# Nanobody substitutions against a DUF3173 domain-containing protein

The target is a DUF3173 domain-containing protein from Bacillota.

Target sequence: MGTTICKDDLIKIGYKKYQAVNLIREAKAIMVQKGCPYYNNKRLGRVPRDVVESILGVSLSEEAGGASQ

Starting nanobody, numbered sequentially along the chain: QVQLQESGGGLVQAGGSLRLSCAASGRTSSINGMGWFRQAPGKEREFVAAILWSLDVTYDADSVKGRFAISRDNAKNTVYLQMNSLKPEDTAVYYCAAARSGFGLWFEESYDYWGQGTQVTVSS

The two are predicted to dock like this:
């Protein structure tokens, strides 16, 4: 898994589709808040993996796909 | 295990301000989010504000946006809720909560630990 991540990557790890979509949306909103307006784009599906890992508090290379509701 | 203690609640006139505090103790290194919820009599508990610890990002409910601000003091393992321009409809018990995951901090089910609540009463 590269330096970016999309919803399909998260689904492969074991997240439900709704959870994956919302996690990407949350990461994009964070990037915009941090001064990266590039991420204010509905068609953009990839976000930095480290931002997603920071939201979750885990490394995704070690995560088997335990998602909470 | 994490223990949360709220303080700063009380009676205030409409238009006034209060600052709520929530001190976390115990195994706080596992916490990646902290937030405030409130429950008015006869209503469901609702999200107020949260902070994502790892990225220092804040979230506000639309009903308090521009009037309330969440902040943190890392040295004291404490979060604050600055409540300005208070209205009678802000009257509620305010609960502090802490979560190990920073995902979906506006949902109650995301939180692992809860405080006992502090009463805020806004008179007209």

All structures and binding outcomes here are computed predictions, not measurements.

1. Is S101K likely to harm binding? Yes, the predicted harm is large. The binder's S101, in CDR3, only grazes target I55 and L56, yet with lysine the nanobody cannot be placed reliably. A long, charged side chain may be hard to accommodate beside these hydrophobic residues. The starting design remains the incumbent, the best so far and the basis of the next variant.

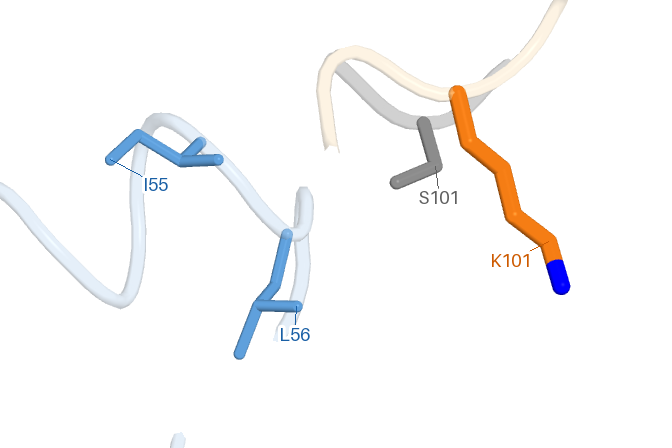
S101K beside target I55 and L56, with the old side chain gray, the new one orange and target residues blue. These views use one predicted model apiece and draw its polar contacts as dashes; the description keeps to bonds found in a majority of the models.

2. Would the L55F variant bind better or worse than the incumbent? Far worse, by prediction. The binder's L55, in CDR2, rests against target I30 and S54, while its backbone hydrogen-bonds to target K34. Phenylalanine yields no dependable complex, which suggests that being hydrophobic is not enough here and shape also matters.

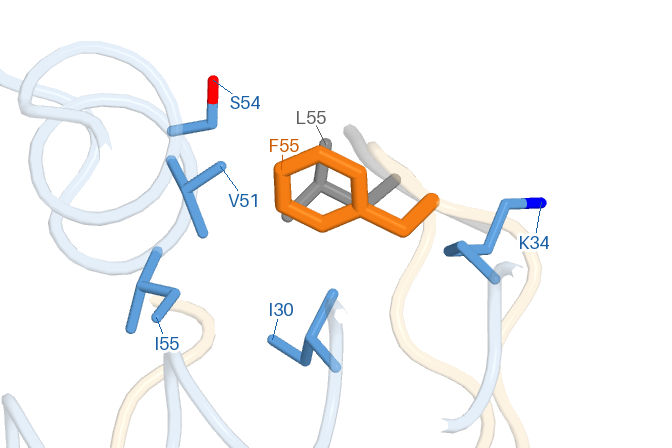
L55F with target I30, K34, S54 and I55.

3. Where does the G102A variant land relative to the incumbent? Far below it in predicted binding. The binder's G102, in CDR3, shares a backbone-to-backbone hydrogen bond with target I55. Adding just a methyl group leaves the binding arrangement uncertain, perhaps because this close approach needs glycine's small size or unusual backbone freedom.

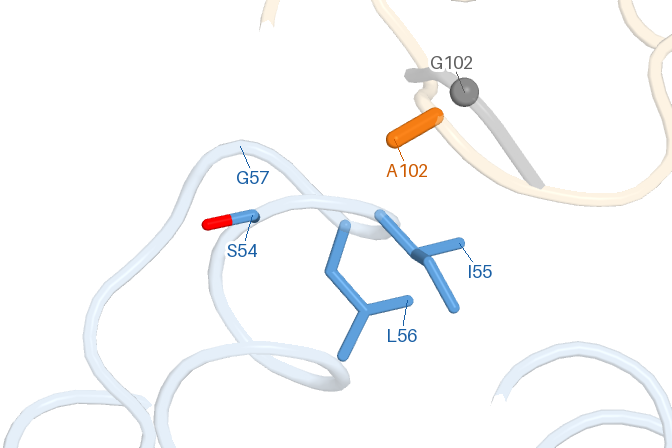
G102A laid onto the earlier design's pose, near target S54, I55, L56 and G57.

4. Is G102V likely to harm binding? Yes, a severe loss is predicted. Valine puts a branched side chain where the binder's glycine bonds to the backbone of target I55, and no trustworthy complex emerges. As with alanine, crowding or loop strain is a plausible cause.

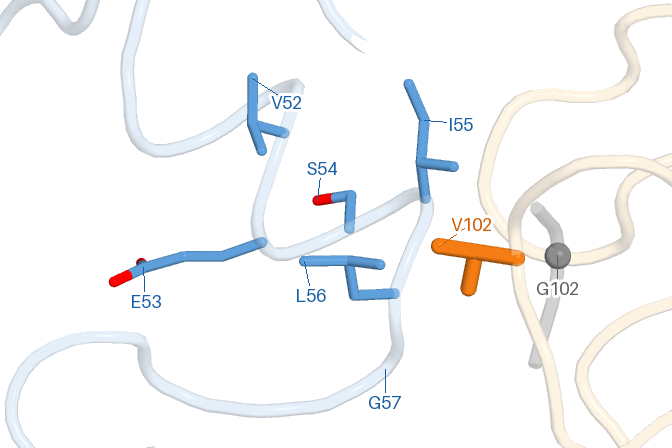
G102V laid onto the earlier design's pose, near target V52 through G57.

5. Would the N32H variant bind better or worse than the incumbent? It is predicted to bind worse. The binder's N32, in CDR1, hydrogen-bonds to the backbone of target S54 and I55, near the end of a helix. With histidine, the nanobody's placement is uncertain. Its ring can form hydrogen bonds, but probably cannot reproduce the geometry of asparagine's compact amide.

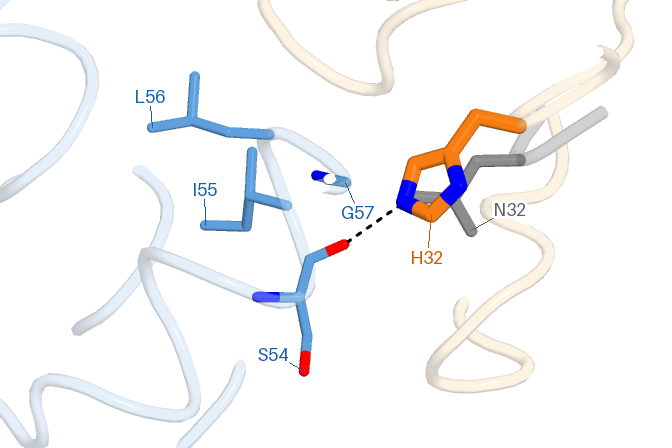
N32H with target S54, I55, L56 and G57.

6. Where does the L55Y variant land relative to the incumbent? Far below it, as modelled. The binder's leucine lies against target I30 and S54, whereas tyrosine gives no reliable arrangement to inspect. Since phenylalanine also fares badly, the ring is a likelier problem than the hydroxyl group.

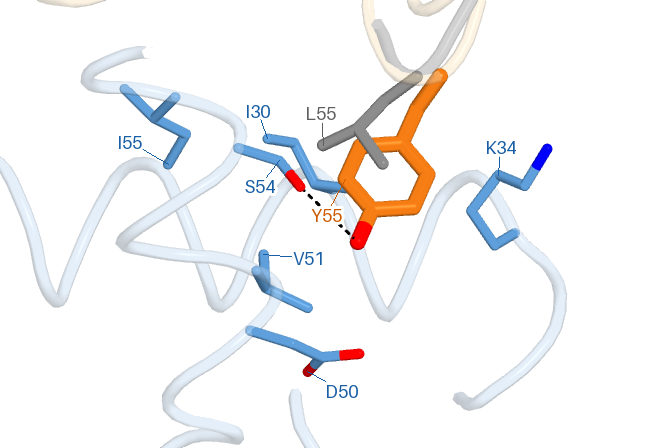
L55Y with target I30, K34, S54 and I55.

7. Is S54R likely to harm binding? No, it is predicted to help, and this variant becomes the incumbent. The binder's S54, in CDR2, touches target S54 and hydrogen-bonds to its backbone. Arginine gives up that bond but lies against both S54 and G57 of the target, so its longer reach may be the advantage. Elsewhere, binder F103 gains contact with target E26, while binder Y59 loses its hydrogen bond to that residue.

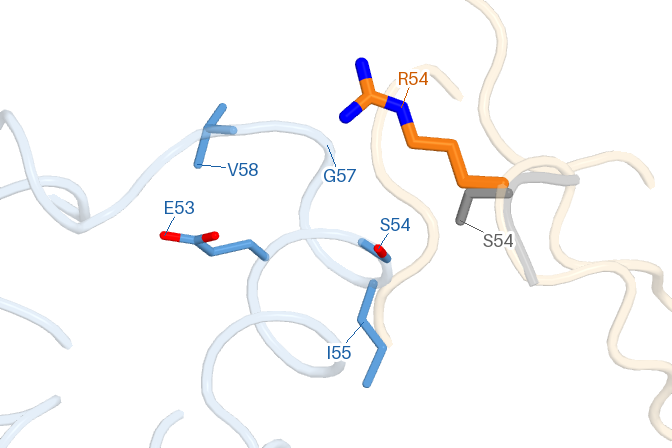
Binder S54R with target E53, S54, I55, G57 and V58.

8. Would the L52I variant bind better or worse than the incumbent? Better, by prediction, so L52I is carried forward with S54R. Both isomers contact target I55 from CDR2. Around them, binder N32 now meets target G57, binder L55 meets target I55, and binder Y59 regains its hydrogen bond to target E26, although binder F103 loses contact with E26. Isoleucine branches closer to the backbone, which may seat the neighbouring residues more snugly.

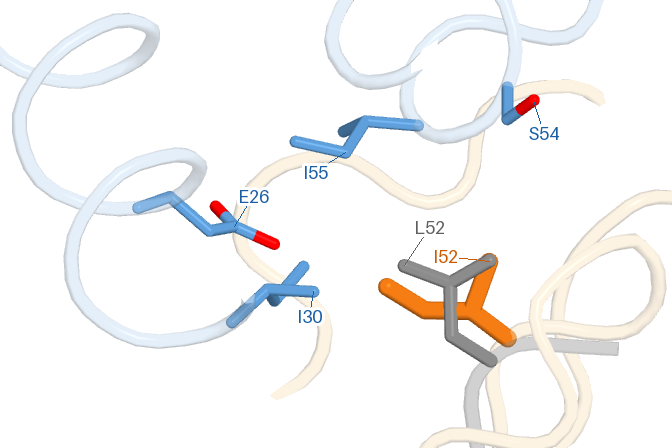
L52I with target E26, I30, S54 and I55.

9. Where does the S101M variant land relative to the incumbent? Far below it in computed binding. The binder's serine makes only glancing contact with target I55 and L56, and methionine leaves the complex ill defined despite matching their hydrophobic character. Taken with the lysine result, this points to length more than charge as the difficulty.

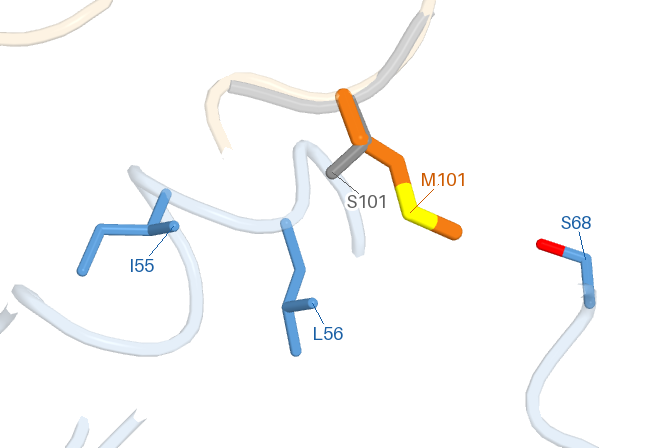
S101M with target I55, L56 and S68.

10. Is L55I likely to harm binding? Yes, weaker binding is predicted. The binder's leucine contacts target I30, S54 and I55, with a backbone hydrogen bond to target K34. Isoleucine leans on target K34 and S54 but loses the bond and the contacts with target I30 and I55. Branching next to the backbone seems to fit this spot less well.

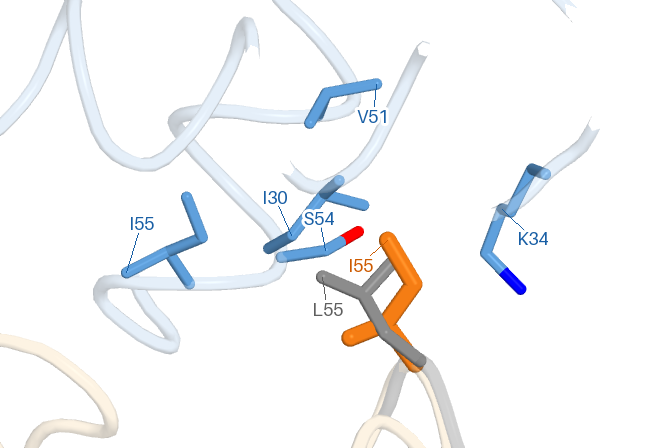
Binder L55I with target I30, K34, S54 and I55.

11. Would the F103K variant bind better or worse than the incumbent? Far worse, according to the prediction. The binder's F103, in CDR3, lies along a target helix at Q19, N22 and L23. With lysine, no credible placement is found. A flexible, charged chain is probably a poor replacement for a flat ring covering the target's leucine.

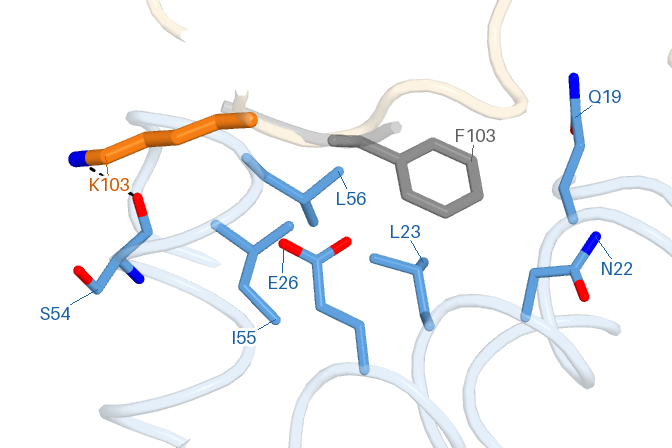
F103K with target Q19, N22, L23 and E26.

12. Where does the F103I variant land relative to the incumbent? Its predicted binding falls far below. Isoleucine keeps the position hydrophobic, but the ring's contacts with target Q19, N22 and L23 give way to an uncertain complex. This surface appears to need phenylalanine's shape and reach as well as its nonpolar character.

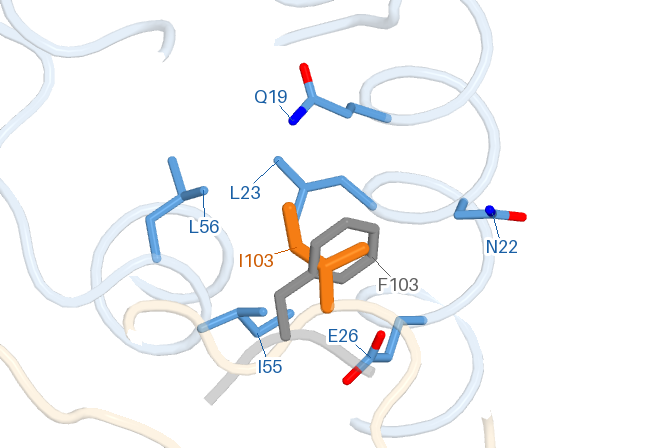
F103I with target Q19, N22, L23 and I55.

13. Is G104Q likely to harm binding? No, a benefit is predicted, and G104Q joins L52I/S54R in the incumbent. Glycine and glutamine at this CDR3 position both hydrogen-bond to target E26 through their own backbone. The added contact is next door, where binder F103 reaches target I55. Glutamine may restrict the loop to a useful shape, though its own contacts do not explain the gain.

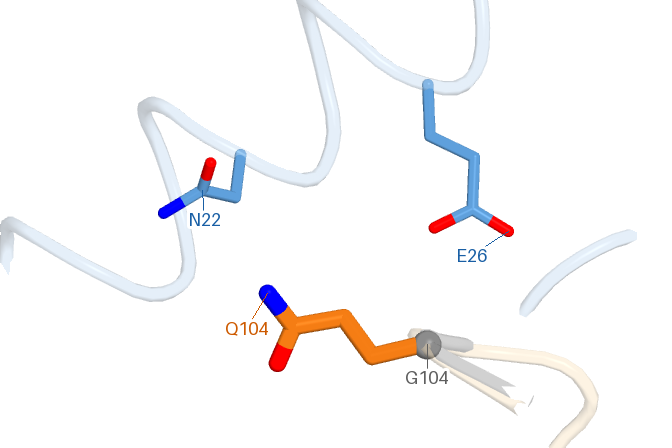
G104Q with target N22 and E26.

14. Would the F103W variant bind better or worse than the incumbent? Far worse, as computed. Tryptophan retains contact with target Q19, L23 and I55, leaves N22, and adds Y15 and L56, while binder L55 settles against target K34. However, target E26 loses both its hydrogen bond from the backbone of binder Q104 and its contact with binder W106. The larger ring may win extra surface at the cost of pushing CDR3 away from E26.

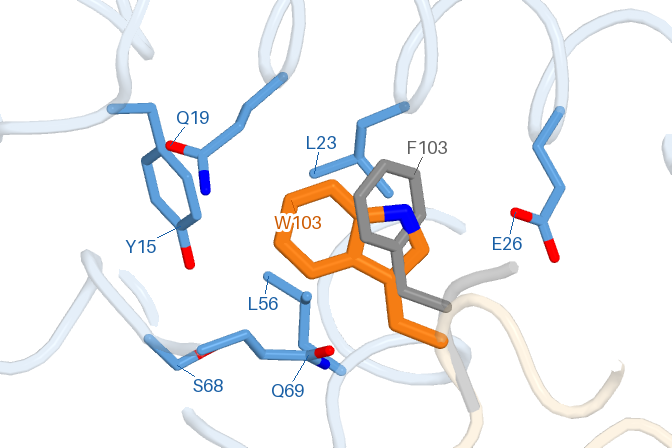
F103W with target Y15, Q19, L23, E26 and L56.

15. Where does L55F land relative to the incumbent when added to L52I/S54R/G104Q? Far below it in predicted binding. In this incumbent, binder L55 touches target S54 and I55 and keeps its backbone hydrogen bond to target K34. Phenylalanine spreads onto target I30, K34 and V51 as well, and binder F103 picks up target E26, but the K34 bond disappears. Broader contact apparently cannot make up for a ring that disturbs the local fit.

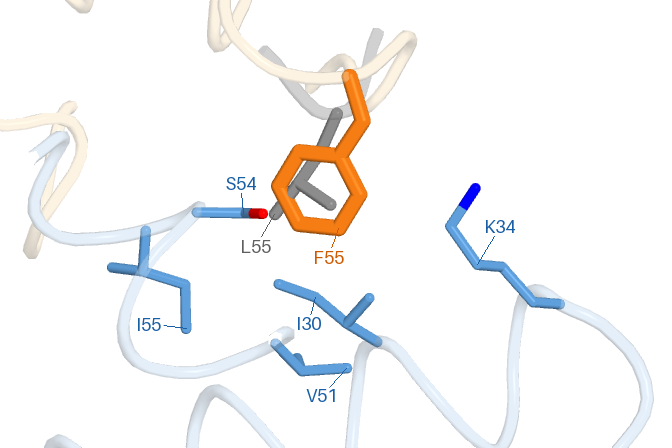
L55F with target I30, K34, V51, S54 and I55.

16. Is G102F likely to harm binding? Yes, the expected loss is large. Where the binder's glycine bonds to the backbone of target I55, a bulky ring leaves no reliable fit. Alanine, valine and phenylalanine all do badly, suggesting that this position has little tolerance for any side chain.

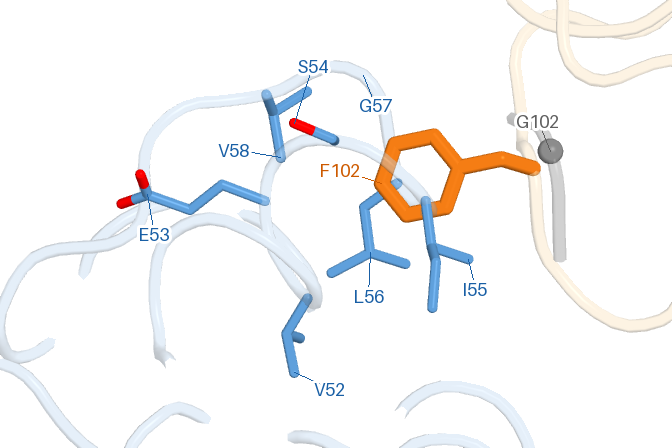
G102F laid onto the earlier design's pose, near target V52 through V58.

17. Would the I52N variant bind better or worse than the incumbent? Far worse, by prediction. The binder's I52 sits against target I55, whereas asparagine only brushes target S54 and I55. Binder N32 loses its hydrogen bond to the backbone of target I55, and binder R54 loses the one it makes in the incumbent to the backbone of target G57. Although binder F103 gains contact with target E26, removing the hydrophobic support probably loosens these nearby bonds.

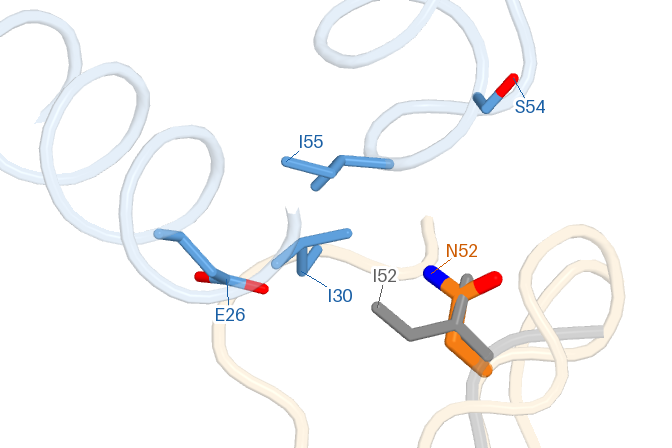
I52N with target E26, I30, S54 and I55.

18. Where does the N32F variant land relative to the incumbent? Far below it, as modelled. The binder's asparagine bonds to the backbone of target S54 and I55 and touches target G57. Phenylalanine's side chain cannot make those bonds, and the complex becomes uncertain. Together with histidine, it suggests that a small amide suits this site better than a ring.

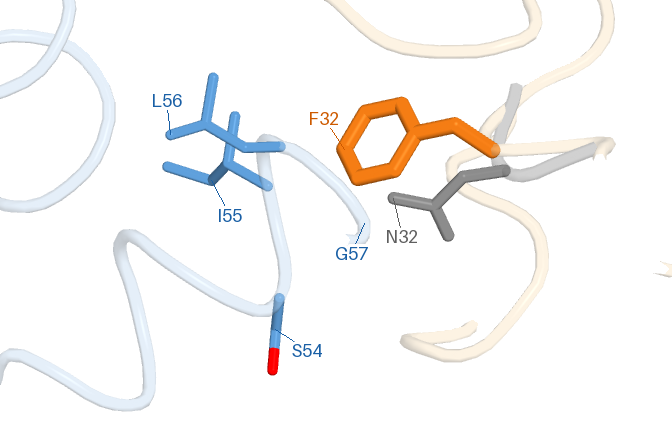
N32F laid onto the earlier design's pose, near target S54, I55, L56 and G57.

19. Is F103V likely to harm binding? Yes, much weaker binding is predicted. The binder's phenylalanine covers target Q19, N22, L23 and I55, while valine merely skims target L23, E26, I55 and L56. Binder Q104 gains contact with target N22, and binder N32 loses contact with target G57. Valine is probably too short to fill the space between the target's helices.

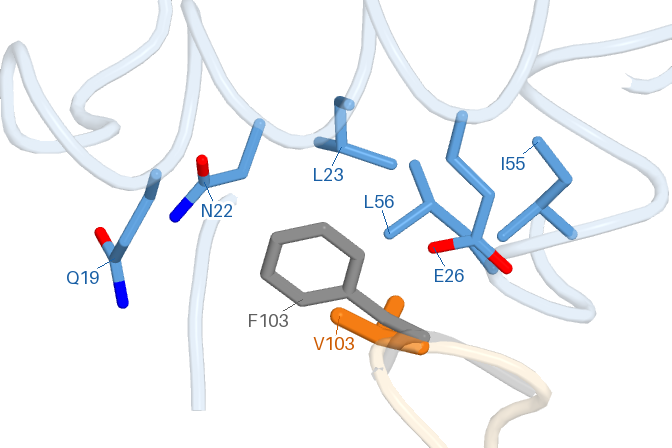
F103V with target Q19, N22, L23, E26, I55 and L56.

The best design overall is L52I/S54R/G104Q. It is predicted to bind far better than the starting nanobody, and its interface is modelled with confidence.

Final sequence: QVQLQESGGGLVQAGGSLRLSCAASGRTSSINGMGWFRQAPGKEREFVAAIIWRLDVTYDADSVKGRFAISRDNAKNTVYLQMNSLKPEDTAVYYCAAARSGFQLWFEESYDYWGQGTQVTVSS

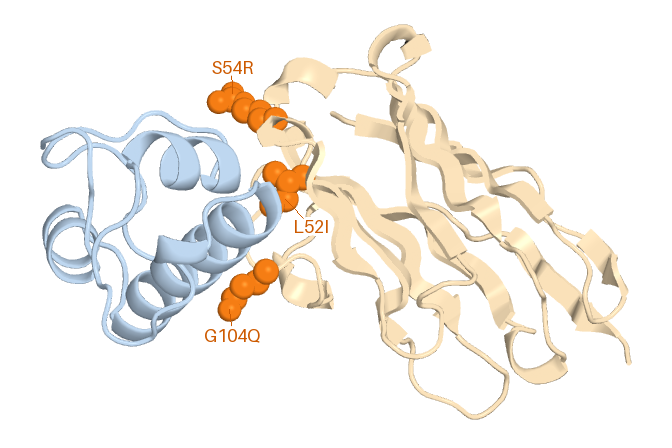
The whole final complex, with the target pale blue, the binder pale orange and the side chains of L52I/S54R/G104Q as orange spheres.

The predictions favor a binder that grips the target's helix end and adjoining loop, from S54 to G57, with backbone hydrogen bonds supported by hydrophobic contact. On the binder, that means a compact amide at N32, glycine at 102, isoleucine at 52 against target I55, and a long arginine at 54 reaching target G57. Leucine is preferred at binder position 55, where it touches target S54 and I55 while its backbone bonds to target K34.

Along the target's Q19 to I30 stretch, the predictions favor phenylalanine at binder position 103, bridging from target Q19, N22 and L23 to I55, with glutamine beside it at 104. Binder Y59, W106 and the Q104 backbone engage target E26, and binder V57 meets target I30, though alternatives to V57, Y59 and W106 are untested.

On the binder, the predictions argue against long side chains at 101, replacing G102, rings at 32 or 55, isoleucine at 55, polar asparagine at 52, and smaller, larger or charged replacements for F103. A variant that touches more of the target can still have much weaker predicted binding, so added bulk is best avoided where it disrupts the backbone hydrogen bonds.